# Nanobody substitutions at a helical site on a DUF6922 protein

A single tryptophan sits among the charged and aliphatic side chains of a largely helical site on the DUF6922 domain-containing protein of Puia dinghuensis. The binder designed against this site was a 113-residue nanobody. All structures and outcomes here reflect a prediction model's assessment of the interface, and none came from the bench.

Target sequence, possibly one domain of the protein: MKNTLSPKNEAKSENPNLPPRLFWEFIYEKMKWQTGYETVIERVLDRGNDHEIEELIRFYGWDKVLMVLKDRPIYLMDHCIERACKLFGINKEDTVCYKRKVERGHGWL

Starting nanobody: EVQLVESGGGVVQPGGSLRLSCVASRITYISFTMAWYRQTPGNQRDWLATILLSGIYGYADSVKGRFTVSRDNAKNTVYLQMNSLRPEDTALYYCRDNRRDYWGQGTLVTVSS

Here is the predicted structure of the unmutated complex.
Amino acid sequence: MKNTLSPKNEAKSENPNLPPRLFWEFIYEKMKWQTGYETVIERVLDRGNDHEIEELIRFYGWDKVLMVLKDRPIYLMDHCIERACKLFGINKEDTVCYKRKVERGHGWL
Amino acid sequence: EVQLVESGGGVVQPGGSLRLSCVASRITYISFTMAWYRQTPGNQRDWLATILLSGIYGYADSVKGRFTVSRDNAKNTVYLQMNSLRPEDTALYYCRDNRRDYWGQGTLVTVSS
């Protein structure tokens, strides 16, 4: 069992309080917050402010956001990787998104 | 400039409890993200827990169920309640403002068996 978890969570009766500006290419009112969590988490970790990141963690929970950061092939800007890893207490070298940048010959600072 | 000051360390027997405190030097200072770390000689600092402004928190697996982080924003203070302490919990304990990258000077916890 590798990285293909499909979370069948208890239904969330609410939408997260996240602004439509983060999701400009989607029809906001039709967003699938439960099944599309990986995209939402990637977007907020990469483009969200501190309050939006807190709302992200409130809605999905600490462990799900951490799992996506660590184990999913998302893309984040370098400073966003560092910010998120500090928050969750992990090393950026242990994240899939950082390893992908190194493998692309991006280098590191 | 903000200074973080840890307190509450000491010597305790295995199975005992301690409560650490971390106080920011300015009453108007409110850190969005505070964390606890510990360090043994010759090793890197290990993350233990993070707490956000609203009280959302997370823990390292090594301390889940034994340690509880909390905060009192009115007192500008973060706490680490440590229960069921073990000899391997012996370390220098630090608090950190993760956003501003400020560290306290640390408070020593010794669990003697």
């Amino acid at each position: 069992m590798k990285n293909t978890l499909s979370p069948k969570n208890e239904a969330k009766s609410e939408n997260p309080n996240l602004p439509p500006r983060l999701f400009w290419e989607f029809i906001y009112e039709k967003m699938k917050w439960q099944t599309g969590y990986e995209t939402v988490i990637e977007r907020v970790l990469d483009r969200g402010n501190d309050h939006e990141i807190e709302e992200l963690i409130r809605f999905y929970g600490w462990d799900k956001v951490l799992m996506v950061l660590k184990d999913r092939p998302i893309y984040l800007m370098d400073h966003c990787i560092e910010r998120a890893c500090k928050l969750f207490g992990i090393n950026k070298e242990d994240t899939v998104c950082y390893k992908r940048k190194v493998e692309r010959g991006h280098g590191w600072l | 400039e903000v200074q973080l000051v840890e307190s509450g360390g000491g010597v305790v027997q295995p199975g005992g409890s301690l409560r650490l405190s971390c106080v920011a030097s300015r009453i108007t200072y409110i850190s969005f993200t505070m964390a606890w770390y510990r360090q043994t000689p010759g090793n890197q600092r290990d993350w233990l827990a993070t707490i956000l402004l609203s009280g959302i928190y997370g823990y390292a697996d090594s301390v889940k169920g034994r340690f509880t982080v909390s905060r009192d924003n009115a007192k500008n203070t973060v706490y680490l309640q440590m229960n069921s302490l073990r000899p391997e919990d012996t370390a220098l304990y630090y608090c950190r403002d993760n956003r501003r990258d400020y560290w306290g000077q640390g408070t020593l916890v010794t669990v003697s068996s």

Residues are numbered sequentially along each chain, without an antibody scheme, and substitutions always refer to the binder. Initially, the binder's framework W47 lay against the target's tryptophan, W62, and against target F88 and G89. CDR2 reached target E54, R58, W62 and L87, CDR1 met D50 and E54, and CDR3 approached D50 and K86. Each step was made on the best design so far and compared with it.

## 1. I30A and Y57T

I30 in CDR1 had no steady contact with the target, and Y57 in CDR2 only grazed target W62. Replacing them with alanine and threonine was predicted to stabilize the complex, and both substitutions were carried forward. A30 likewise made no steady contact, and T57 still only grazed W62. The contacts did not explain the gain, and neither substitution could be credited alone.

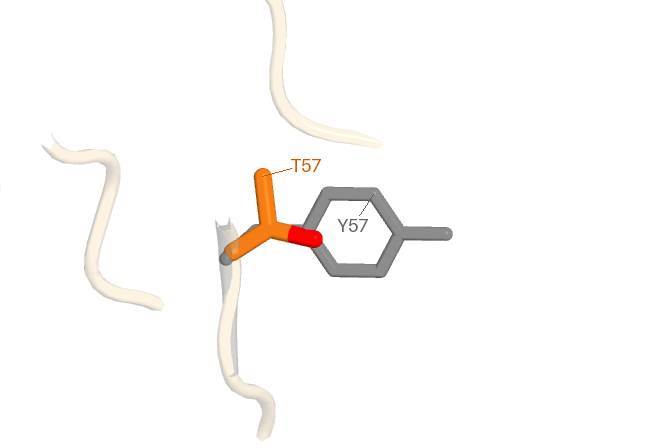
Y57T, with the old side chain in gray and the new one in orange; target residues, blue in these close-ups, are too distant to appear here. Each close-up shows one of several predicted models, with close polar atoms joined by dashes; some don't hold up in repeat predictions, and the text doesn't count them.

## 2. T57S

Binder T57, at the fringe of target W62, lost its methyl group. The change was predicted to stabilize the complex and was kept. S57 remained marginal, but binder T50 now packed against target L87, while binder S54 stopped packing against target E54. The smaller side chain may have let CDR2 settle differently on the site.

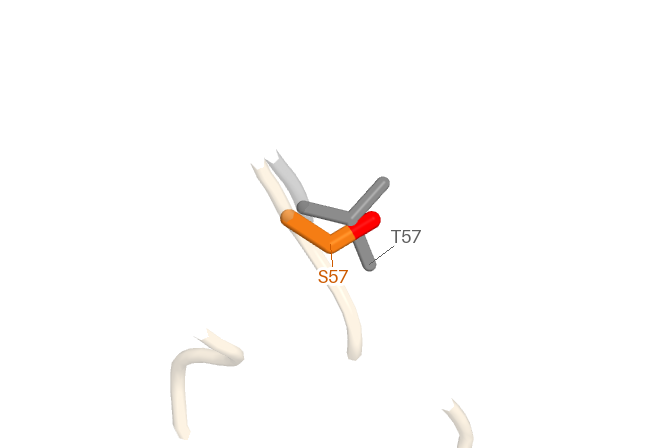
T57S, with no target residue near enough to be drawn.

## 3. T50M and G58I

In CDR2, T50 packed against target W62 and L87 and hydrogen-bonded to the L87 backbone, while G58 brushed W62. Methionine and isoleucine in their places were predicted to destabilize the complex greatly. The variant could not be placed on the target with confidence, so its contacts were unknown. Both substitutions added bulk near W62, and methionine lacks threonine's hydroxyl, so crowding or a lost hydrogen bond could have been responsible.

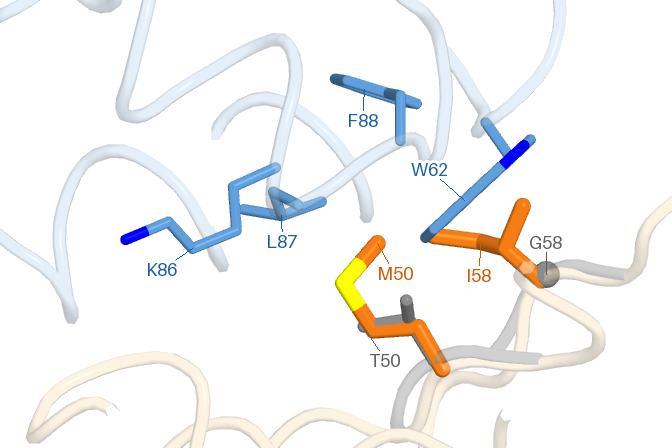
T50M and G58I, laid onto the earlier design's pose beside target W62, K86, L87 and F88.

## 4. T33S

T33 in CDR1, which had no steady target contact, became serine. Predicted stability was essentially unchanged, and threonine stayed. S33 lightly touched target L87, and binder D101 gained a salt bridge with target K86. That additional charge pair evidently brought no net benefit.

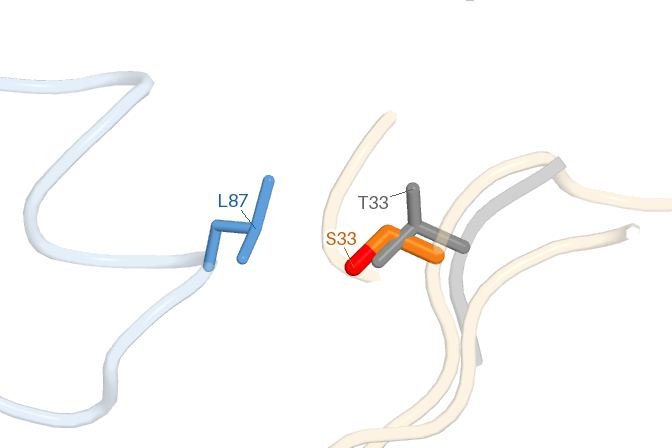
T33S beside target L87.

## 5. L53P

L53 in CDR2 hydrogen-bonded through its backbone to target E54. Proline here was predicted to destabilize the complex. P53 made only glancing contact with E54, and binder F32 lost its packing against target D50 and E54. Proline has no amide hydrogen to donate and restricts the backbone, which probably suited it poorly to a loop facing a carboxylate.

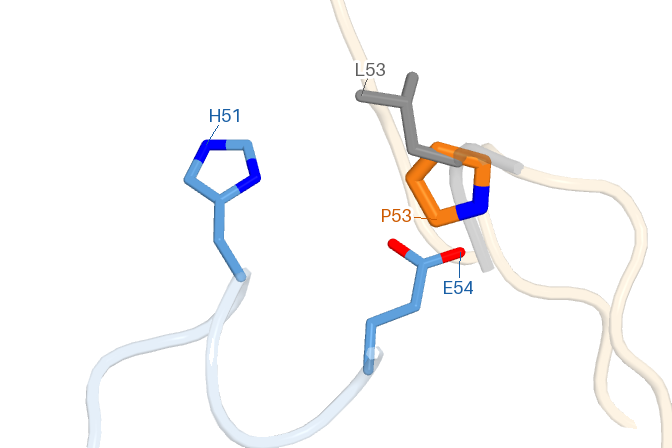
L53P near target H51 and E54.

## 6. L52I and S57T

L52 in CDR2 packed against target E54 and L87, and binder S57 skimmed target W62. A large destabilization was predicted when they became isoleucine and threonine. Both new residues kept those contacts, but binder L53 lost its backbone hydrogen bond to E54. Isoleucine branches closer to the backbone and may have shifted the loop. However, S57T also reversed step 2, so L52I could not take all the blame.

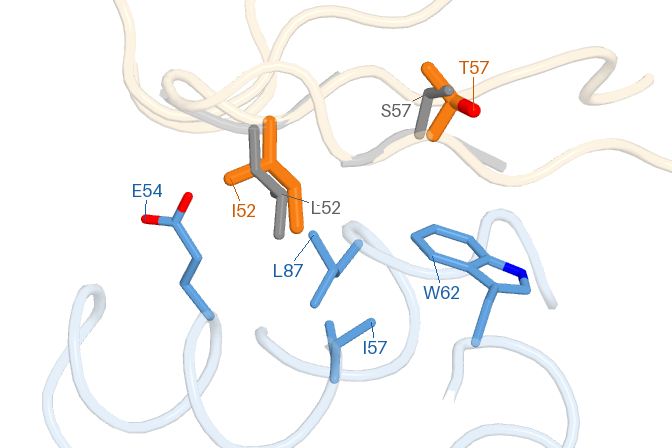
L52I and S57T, with target E54, I57, W62 and L87.

## 7. S54P and R99T

S54 in CDR2 hydrogen-bonded to target E54 through both backbone and side chain. R99 in CDR3 formed a salt bridge with target D50 and lay against the like-charged target R83. Together, proline and threonine were predicted to destabilize the complex severely. P54 merely packed against E54, T99 had no steady contact, and binder L53 lost its backbone bond. Removing hydrogen bonds from around the glutamate was a plausible cause, although the two substitutions were not separated.

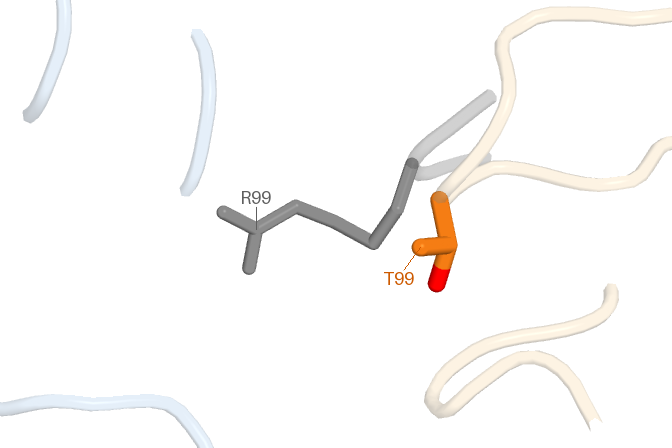
R99T, with the old binder laid onto the new pose and no target residue close enough to show.

## 8. S57Q

Binder S57, only just touching target W62, was lengthened to glutamine. The complex was predicted to be destabilized. Q57 touched W62 no more closely. Binder S54 and I56 gained packing against target E54, but binder T50 stopped packing against target L87, and binder L53 lost its backbone bond to E54. As in step 2, the position seemed to favor a small residue through its effect on the rest of CDR2.

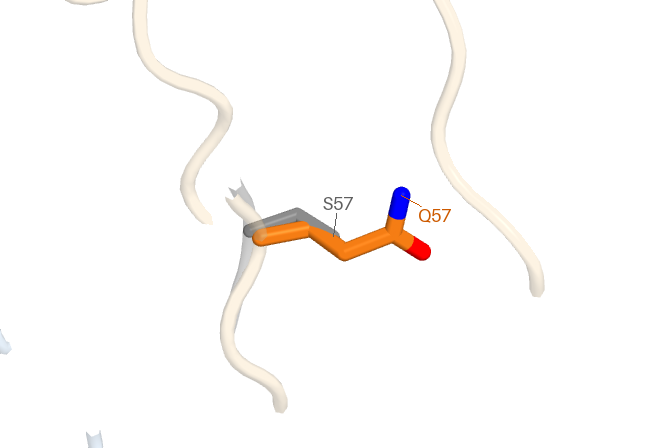
S57Q, with no target residue within drawing distance.

## 9. R96W

R96 in CDR3 packed against target K86, bringing two positive charges close together. Its replacement by tryptophan was predicted to destabilize the complex. W96 packed against target K86 and L87. Binder T33, Y37 and L52 gained contacts with target L87, the K86 backbone and I57, respectively. Meanwhile, binder N98 lost its hydrogen bond to the K86 backbone, F32 left target E54, and L52 left target L87. The rigid ring may have disturbed its neighbors enough to outweigh any relief from repulsion.

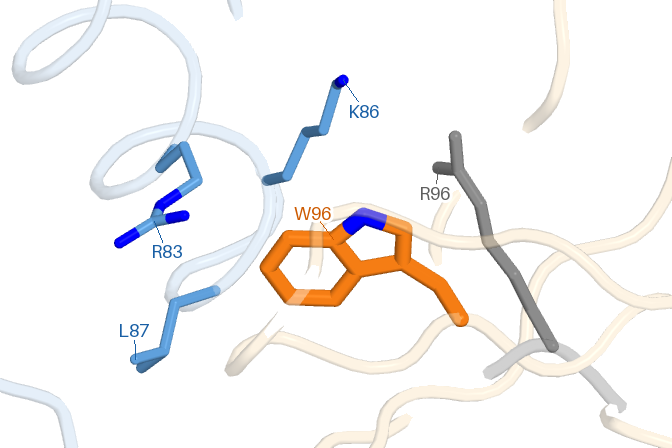
R96W with target R83, K86 and L87.

## 10. S54F

Binder S54, with its backbone and side-chain hydrogen bonds to target E54, became phenylalanine. No appreciable change in stability was predicted, and serine was retained. F54 kept the backbone bond and packed against target H51 and E54. Binder G55 and I56 added backbone bonds to E54, and I56 also packed against it. These gains may have offset the missing hydroxyl. Unlike the proline of step 7, phenylalanine preserved the backbone amide.

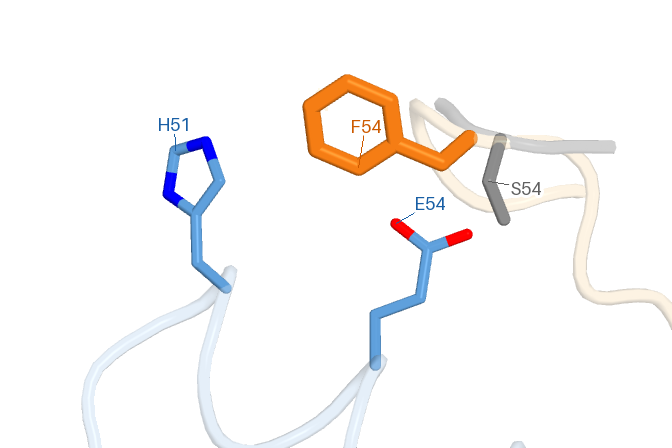
S54F beside target H51 and E54.

## 11. I56F

I56 in CDR2 rested against target R58. With phenylalanine in its place, the complex was predicted to be strongly destabilized. F56 packed against target E54 as well as R58, and binder S54 also packed against E54, but binder L53 lost its backbone bond. Although aromatic rings often pair well with arginine, this one may have displaced the loop. The contacts did not account for so large an effect.

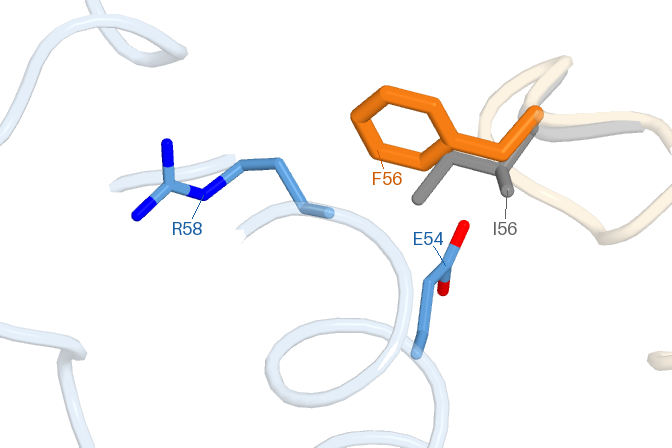
I56F near target E54 and R58, with the old binder laid onto the new pose.

## 12. F32S and S57T

F32 in CDR1 covered target D50, H51 and E54, while binder S57 lay at the edge of target W62. Serine and threonine at these positions were predicted to destabilize the complex substantially. S32 had no steady contact, and T57 remained peripheral. Binder L52 and I56 gained packing against target I57, while binder T50 no longer packed against target L87. Losing the ring's broad contact with the helix probably mattered, but the return to T57 may also have contributed.

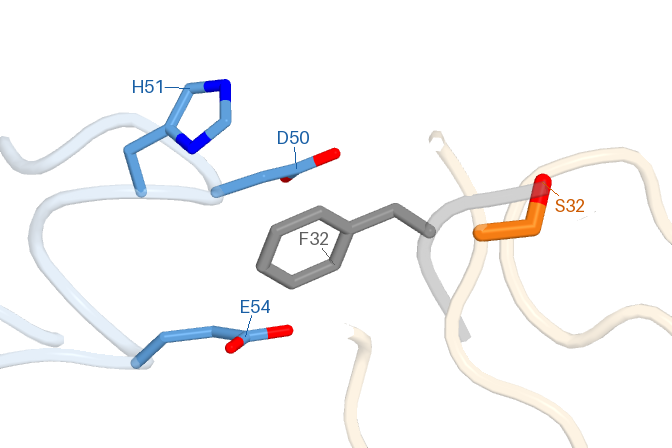
F32S with target D50, H51 and E54.

## 13. F32N and T50Y

Binder F32, lying across target D50, H51 and E54, became asparagine. Binder T50, which packed against target W62 and L87 and bonded to the L87 backbone, became tyrosine. The predicted destabilization was large, and no reliable binding pose emerged. Asparagine may have been too small to replace the ring, or tyrosine too large for threonine's space. The two effects could not be distinguished.

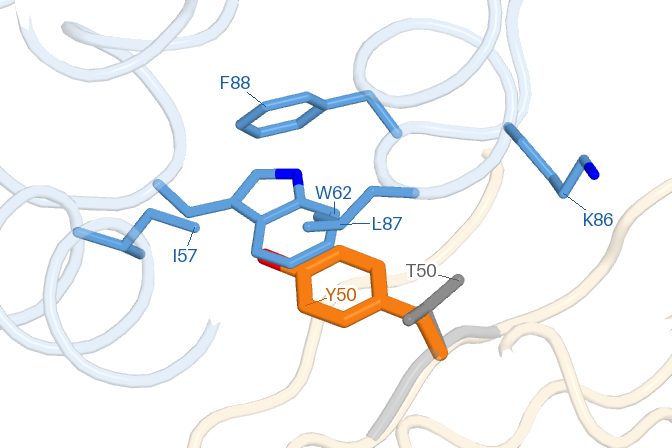
T50Y, laid onto the earlier design's pose among target I57, W62, K86, L87 and F88.

## 14. T50I and L53V

Binder T50 contacted target W62 and L87, including the L87 backbone, and binder L53 made its backbone bond to target E54. Isoleucine and valine were predicted to leave the complex much less stable. V53 kept that bond and packed against E54, whereas I50 retained only the W62 contact. Binder F32 lost target D50 and E54, and binder L52 lost target L87. New contacts, from binder T33 to target E54 and from binder L52 and I56 to target I57, did not compensate. The pattern suggested that threonine's hydroxyl helped hold L87, though L53V may have shared the cost.

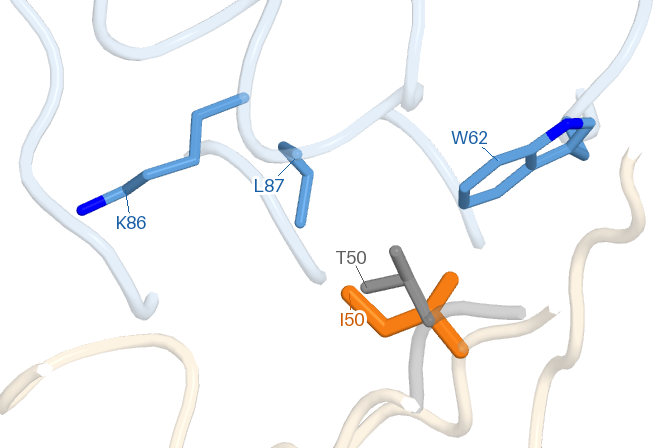
T50I with target W62, K86 and L87.

## 15. F32W and R99G

Binder F32 packed against target D50, H51 and E54, and binder R99 paired with D50 while lying against target R83. Substituting tryptophan and glycine left predicted stability about the same, and neither was adopted. W32 preserved the ring's contacts, G99 made no steady contact, and binder L53 lost its backbone bond to E54. Another aromatic thus appeared acceptable at position 32. The salt bridge may have been worth little beside the repelling R83, or tryptophan may have masked its loss.

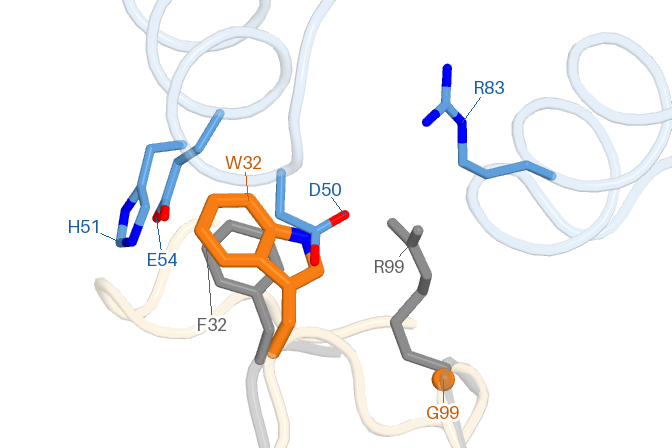
F32W and R99G, with target D50, H51, E54 and R83.

## 16. N98L and R99N

In CDR3, N98 packed against target K86 and hydrogen-bonded to its backbone, while R99 lay against target R83 and formed the salt bridge with target D50. Leucine and asparagine were predicted to stabilize the complex, and both were kept. L98 packed against K86 without the hydrogen bond, N99 hydrogen-bonded to D50, and binder I56 gained packing against target I57. Leucine may have suited the lysine's aliphatic stem, and asparagine may have engaged D50 without repelling R83. Neither was tested alone.

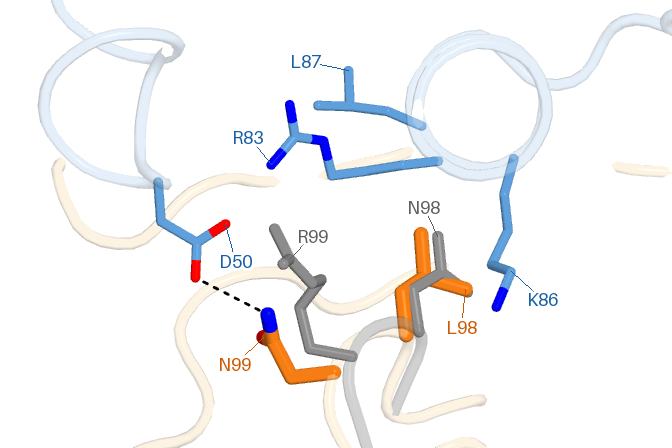
N98L and R99N, with target D50, R83, K86 and L87.

## The best design and the preferences of the site

The best design came from step 16 and carried I30A, Y57S, N98L and R99N. It was predicted, with a confidently modelled interface, to form a far more stable complex than the starting nanobody.

Final sequence: EVQLVESGGGVVQPGGSLRLSCVASRITYASFTMAWYRQTPGNQRDWLATILLSGISGYADSVKGRFTVSRDNAKNTVYLQMNSLRPEDTALYYCRDLNRDYWGQGTLVTVSS

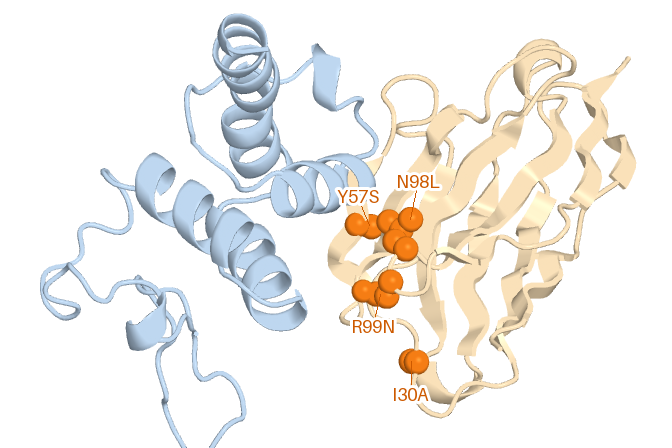
The whole final complex, with the target in pale blue, the binder in pale orange and side chains that differ from the start as orange spheres.

The predictions favored keeping the central contacts and adjusting their surroundings. Binder W47, never varied, covered target W62, F88 and G89. Beside it, the favored residue at binder position 50 was threonine, small and able to hydrogen-bond to the target L87 backbone. An aromatic ring at binder position 32 suited the helical surface of target D50, H51 and E54.

Target E54 was best served by leucine packing from binder position 52 and backbone hydrogen bonds from positions 53 and 54, with serine or phenylalanine acceptable at 54. The models preferred isoleucine at binder position 56, against target I57 and R58, and a small serine at 57. In CDR3, they favored leucine at 98 against target K86 together with a neutral hydrogen-bonding residue at 99 for target D50.

The predictions argued against proline at binder position 53 or 54, larger residues at 50 or 57, small polar residues at 32, isoleucine at 52, and aromatic rings at 56 or 96. The evidence at positions 32, 50 and 52, and against proline at 54, came only from paired substitutions. Adding a salt bridge or removing a like-charge pair did not in itself ensure a gain in predicted stability.